Engineer: The target is a bacterial RNA polymerase sigma-70 region 4 domain-containing protein.

Target sequence: MSWRIETLIINRLSLKEEHDLESDDYNNLLIIEKKAKELYELRILSTLEAKILNSFSNGSTLIDISKEIPLSKETIILFFRRACEKIAFCLGGEFTDFGTVDDLVDKYSLTEEQTNNLITYMNSEYKHKLSRIKNK

Starting minibinder: PTLKDVQKLIENLKKLKKVYDSAKYEALLYRSKKSLKEFKRVEKAFFALVGAINFFGLSNGIYTSEELKKIYFAI

In silico complex, binder last:
Amino acid sequence: MSWRIETLIINRLSLKEEHDLESDDYNNLLIIEKKAKELYELRILSTLEAKILNSFSNGSTLIDISKEIPLSKETIILFFRRACEKIAFCLGGEFTDFGTVDDLVDKYSLTEEQTNNLITYMNSEYKHKLSRIKNK
Amino acid sequence: PTLKDVQKLIENLKKLKKVYDSAKYEALLYRSKKSLKEFKRVEKAFFALVGAINFFGLSNGIYTSEELKKIYFAI
């Protein structure tokens, strides 16, 4: 579920102000940030999604973002959640609460480009895993 | 724990999800010390309940991991 990813991003600045991070939370945040950059480069995250995600990560409020981006607060939150869900889906395991691209498309109304790039990404990950099994 | 016990925990999670979403919205809206502290408090309670549902649901064979993921996706 994107719930954990959203939570880590929201808490990122408060964690920086406290002198101790749990090592699991810190490692998960690094993994999430690396994956977000990867998905933006693959055009699975849109420019607006990446901008909104980065803005919240850097401590901007929803009020601040709504002054810069001509979208409703509800739409900005939707884009934030959608970005976090894409990251959760691509990370898998404990981060995701659904199993198919169609589940994500239906919940968040992904664009055709985002959907195609996500399918291509997931097919590449499946082929890689299958190839490793055959070479054992 | 029985199916009824785990289903009760899931119903409690649905109720707590509303409080969690409200606290998250306030934290995103203001990012004040007070709203972030309240969000952390609610978050801990919320994920503790998720952890309990996972533990009792999976270890007793009441739900599969995929069934729980579908339930959480709908919440």

Analyst: All structures and binding outcomes here are computed, not measured.

Engineer: Any binding benefit from Y72F in the binder?

Analyst: No predicted benefit, no harm. Tyr72, in helix 3, packs against the target's Trp3. Phenylalanine keeps that contact and also meets Met1, so the hydroxyl appears dispensable. The incumbent, our best design so far, keeps tyrosine.

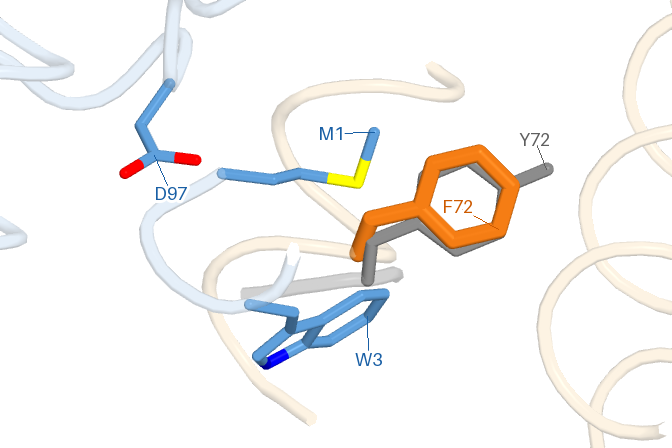
Y72F near target Met1, Trp3 and Asp97, with the old side chain gray, the new one orange and target residues blue. Only one of the repeated predictions is pictured each time, with dashes for its possible hydrogen bonds; the description keeps to bonds found in a majority of the models.

Engineer: Rate K24L, K69G and F73Y together.

Analyst: Beneficial, most likely, and all three enter the incumbent. In helix 1, Leu24 keeps the lysine's packing on target Ile10, giving up a salt bridge to Glu6 but also a like-charge encounter with Arg81. Position 69 only grazes the target either way. In helix 3, Tyr73 stays against target Asp97, Asp103 and Lys107 and adds a hydrogen bond to Glu85, which phenylalanine's ring cannot make. No single replacement can take the credit.

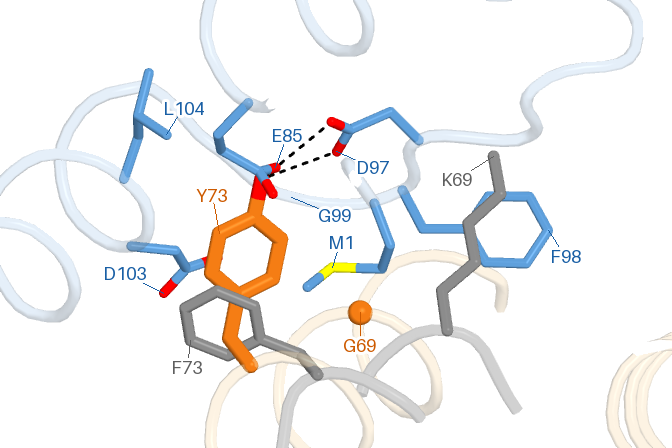
F73Y and K69G with target residues including Glu85, Asp97, Phe98 and Asp103.

Engineer: So if I introduce D21A, does binding go down?

Analyst: Yes, it's predicted to drop. Asp21, in helix 1, forms a salt bridge with target Arg81, while alanine makes no lasting contact. Nearby, binder Lys17, Tyr20 and Leu24 lose contacts with target Trp3, Thr7 and Ile10, respectively. The charge pair may steady this whole stretch, and Asp21 stays.

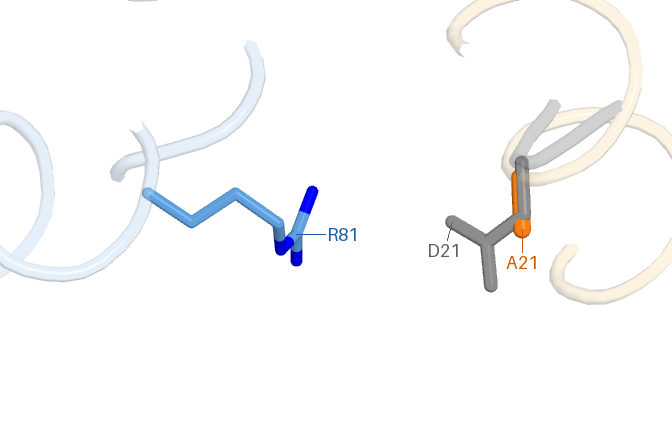
D21A beside target Arg81.

Engineer: Does N12D bring any benefit?

Analyst: No benefit and no harm are predicted. Neither asparagine nor aspartate at this helix 1 position holds a contact with the target. Binder Tyr20 loses its hydrogen bond to target Thr7, at no apparent cost. The incumbent stands.

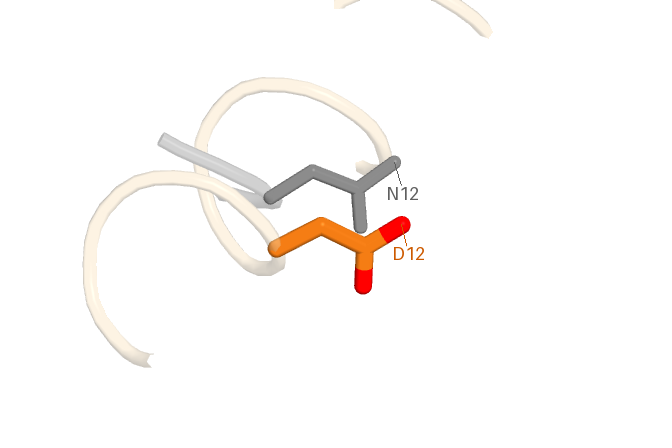
N12D, with no target residue close enough to draw.

Engineer: How would you rate L58V?

Analyst: Neutral, most likely. Neither side chain engages the target steadily from this spot in helix 2, which may be why the smaller one is tolerated. Binder Glu43 gains a hydrogen bond to target Thr7, but the incumbent keeps Leu58.

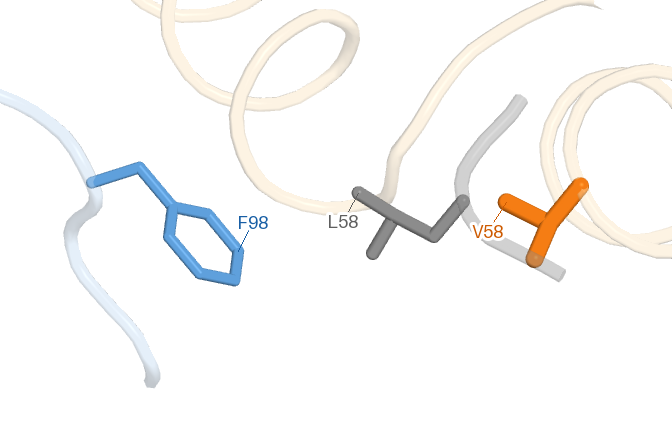
L58V near target Phe98.

Engineer: If I put in L28R, does binding go down?

Analyst: Yes, the prediction falls steeply. Leu28, in helix 1, nestles against target Ile10, Phe56, Ile77 and Phe80, and hydrogen-bonds backbone to backbone with Leu62. With arginine, no reliable bound arrangement emerges. A long, charged side chain is probably a poor fit for that greasy pocket, so leucine stays.

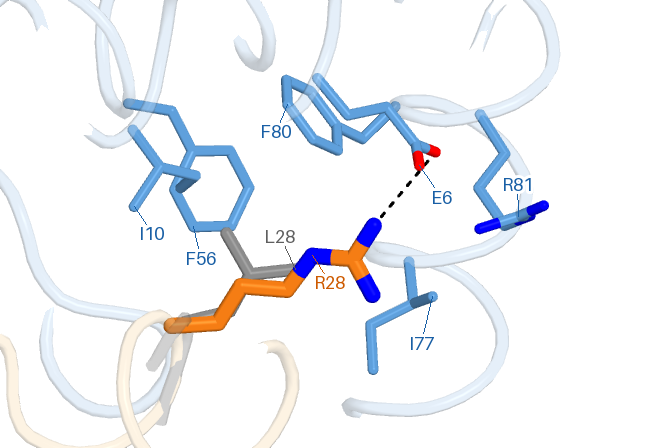
L28R among target residues including Ile10, Phe56, Ile77 and Phe80.

Engineer: Any benefit from V19E?

Analyst: Yes, a predicted benefit, and it joins the incumbent. Position 19, in helix 1, has no steady target contact before or after. Next door, binder Tyr20 trades its hydrogen bond to target Thr7 for one to Glu6. Glutamate generally suits a helix better than valine, so the effect may be indirect, but the contacts don't settle it.

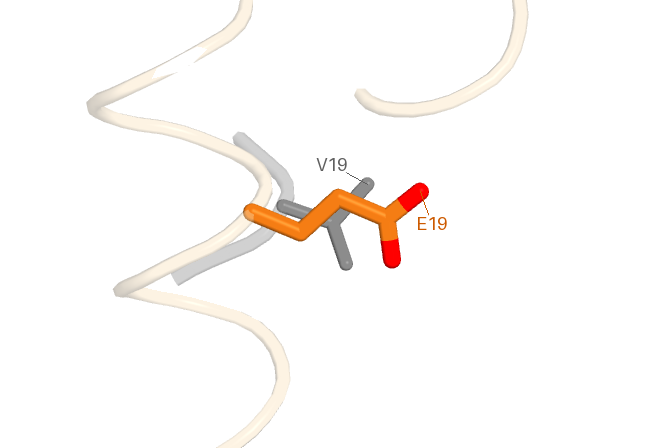
V19E, with no target residue near enough to show.

Engineer: Rate the combination of Y25K, L28H and L29I.

Analyst: Very harmful, most likely, so it's set aside. In the incumbent, Tyr25 lies against target Leu62 and Ile77, Leu28 fills its pocket, and Leu29 meets target Leu62, Ile63 and Lys73. The variant has no dependable placement on the target. Lysine and histidine plausibly make this face of helix 1 too polar, though the three effects can't be separated.

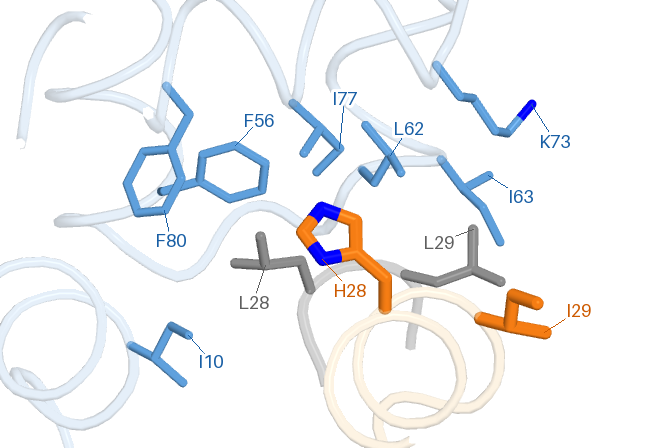
L28H and L29I laid onto the incumbent's pose, near target Ile10, Phe56, Leu62 and Ile63.

Engineer: If I introduce N12D into the current incumbent, does binding go down?

Analyst: Yes, this time it's predicted to drop, and Asn12 stays. Neither residue has a stable target contact, so the interface offers no explanation. The background differs from the earlier step only by V19E, so a neutral result may not carry over between close relatives.

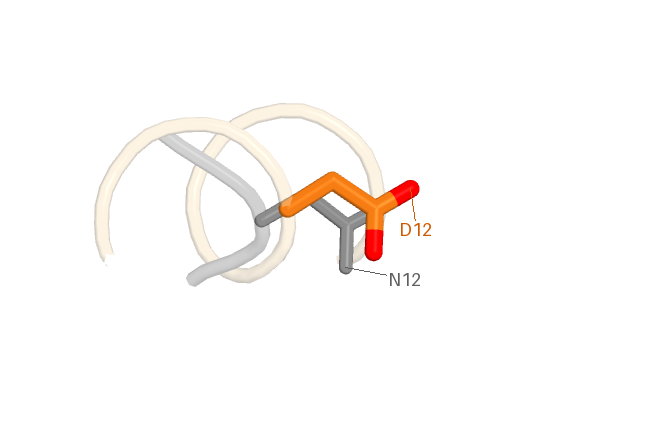
N12D, with no target residue within drawing range.

Engineer: Any benefit from L24E, Y25D and N54D together?

Analyst: None. They're a severe predicted liability, and the incumbent stands. Leu24 rests on target Ile10 and Arg81, Tyr25 on Leu62 and Ile77, and Asn54, in helix 2, on Phe98. With all three acidic, the model finds no convincing complex. Burying carboxylates against largely nonpolar surfaces is a likely cause.

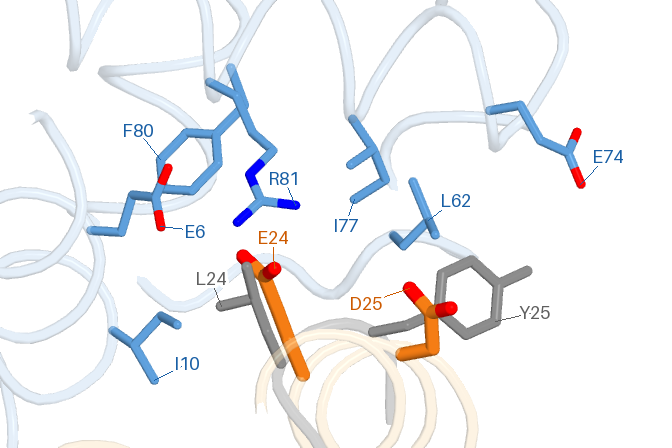
L24E and Y25D overlaid on the incumbent's pose, near target Glu6, Ile10, Leu62, Ile77 and Arg81.

Engineer: Rate L24K, R31G and Y73R as a set.

Analyst: Strongly harmful, most likely, and none is kept. Lys24 regains the salt bridge to target Glu6 but loses leucine's packing. Arg31, in the loop after helix 1, hydrogen-bonds to the backbone of target Ile10 and Phe56, whereas glycine merely brushes Thr61. Arg73 swaps tyrosine's broad contacts for a salt bridge to target Asp97. Binder Asp21 also loses its pairing with target Arg81. The new charge pairs apparently can't repay those losses.

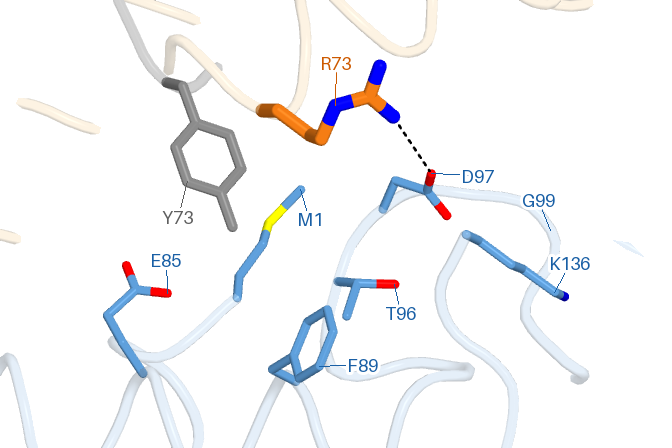
Y73R with target residues including Met1, Glu85, Phe89 and Asp97.

Engineer: So if I introduce E43S, does binding go down?

Analyst: No, it's predicted to rise substantially, and this becomes the incumbent. Glu43, in helix 2, packs against target Thr7, which serine hardly reaches. Binder Phe47 now meets Thr7, and Lys40 packs on target Asn11 and hydrogen-bonds to Ser14, although Asn54 leaves target Phe98. Removing a bulky, charged side chain may let its neighbors settle against the target.

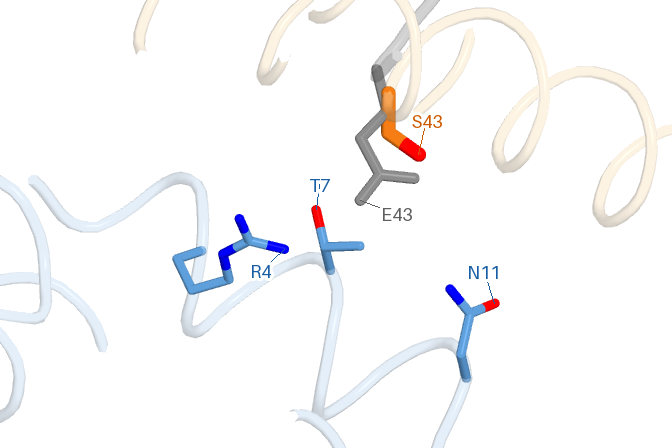
E43S beside target Arg4, Thr7 and Asn11.

Engineer: Do Y25F, R31T and L68I offer any benefit?

Analyst: None. They're a predicted liability, so the incumbent stays. Phe25 preserves the packing on target Leu62 and Ile77, and Ile68, in helix 3, preserves that on Phe98. Thr31, however, only skims the target and lacks arginine's hydrogen bonds to its backbone. Binder Lys40 also lets go of target Asn11 and Ser14. Position 31 is the natural suspect, but it isn't isolated.

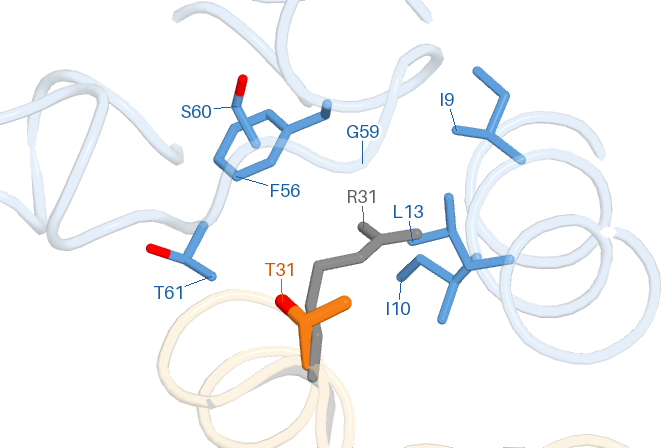
R31T near target Ile10, Leu13, Phe56, Gly59 and Thr61.

Engineer: How do you rate R31K, L36I and Y73F together?

Analyst: Very harmful, most likely, and they're left out. Lys31 keeps the charge but hydrogen-bonds to the backbone of target Gly59 instead of Ile10 and Phe56. Ile36, in helix 2, gains packing on target Leu13 and Ser14. Phe73 retains much of tyrosine's packing but loses the hydrogen bonds to target Glu85 and Asp97, while binder Val50, Asn54 and Leu58 lose contacts at target Thr96 and Phe98. Similar charge and shape seem insufficient without the particular hydrogen bonds.

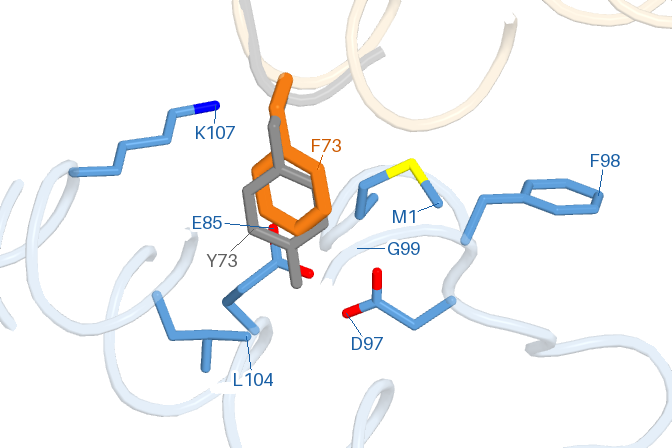
Y73F with target residues including Glu85, Asp97, Leu104 and Lys107.

Engineer: If I introduce Y25W, F46I and E66W, does binding go down?

Analyst: Yes, a drop is predicted, and the incumbent holds. Trp25 keeps target Leu62 and Ile77 and extends to Lys73 and Glu74. Ile46, in helix 2, still meets target Trp3, without an aromatic ring. Trp66, in helix 3, packs on target Phe98, which glutamate only grazed. Yet binder Val50 loses target Trp3 and Thr96, and Asn54 loses its hydrogen bond to Thr96. The reshaped side chains may disturb the fit of helix 2.

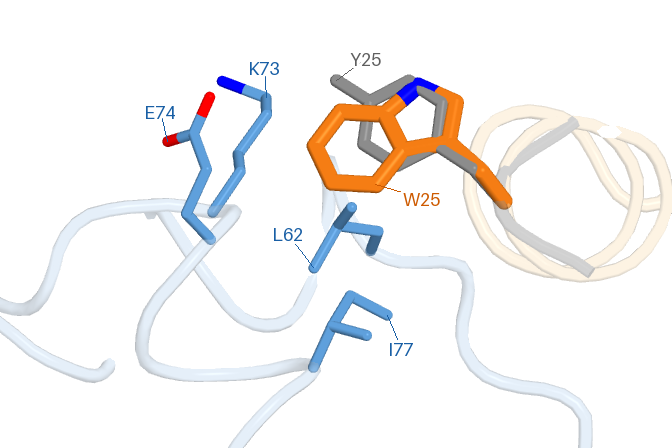
Y25W beside target Leu62, Lys73, Glu74 and Ile77.

Engineer: Any benefit from Y25N, N54L and Y73K?

Analyst: None. They're a major predicted liability and aren't adopted. Asn25 loses target Leu62 and scarcely reaches Ile77. Leu54 cannot make asparagine's hydrogen bond to target Thr96. The binder's Lys73 forms a salt bridge with target Asp97 but abandons tyrosine's other partners, and binder Leu58 and Leu68 come away from target Phe98. Both patches appear weakened at once.

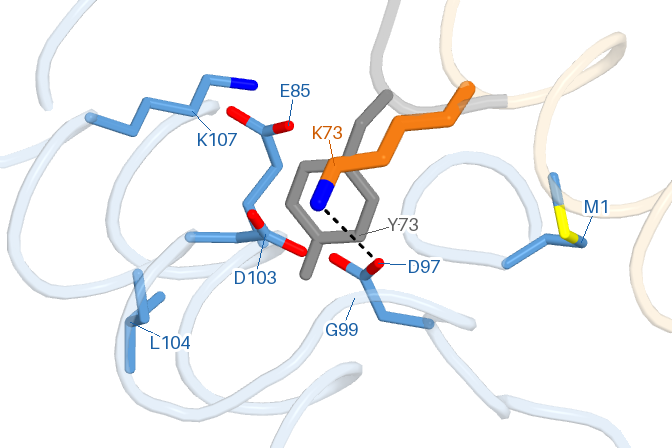
Y73K with target residues including Glu85, Asp97, Asp103 and Lys107.

Engineer: Which design comes out best overall?

Analyst: The one carrying V19E, K24L, E43S, K69G and F73Y. Its modelled interface is confident, and its predicted binding is far better than the start's.

Final sequence: PTLKDVQKLIENLKKLKKEYDSALYEALLYRSKKSLKEFKRVSKAFFALVGAINFFGLSNGIYTSEELGKIYYAI

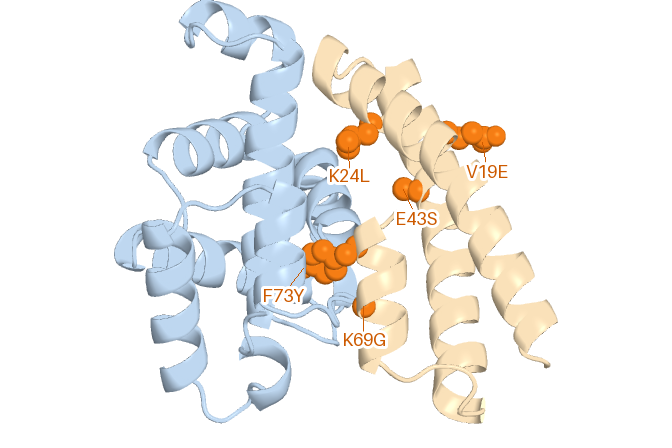
The final complex, with the target pale blue, the binder pale orange and side chains that differ from the start as orange spheres.

Engineer: What does this target want from a binder?

Analyst: The predictions favor a hydrophobic face on helix 1: Leu28 in the pocket of target Ile10, Phe56 and Phe80, flanked by Leu24, Tyr25 and Leu29. Around it, they favor an acid at 21 for target Arg81 and arginine at 31 to hydrogen-bond to the target's backbone. Binder Tyr20, Phe46, Phe47 and Tyr72 gather around target Trp3, with phenylalanine also tolerated at 72. Small serine is preferred to glutamate at 43, and glutamate to valine at 19. At 73 they favor tyrosine, which combines broad packing with hydrogen bonds to target Glu85 and Asp97.

They disfavor charged or small polar groups on the hydrophobic face, trading a ring for a salt bridge, and adding bulk just to gain contact. The evidence at 21, 28, 43 and 19 rests on single replacements, while the preferences at 24, 25, 29, 31 and 73 are inferred from combined ones.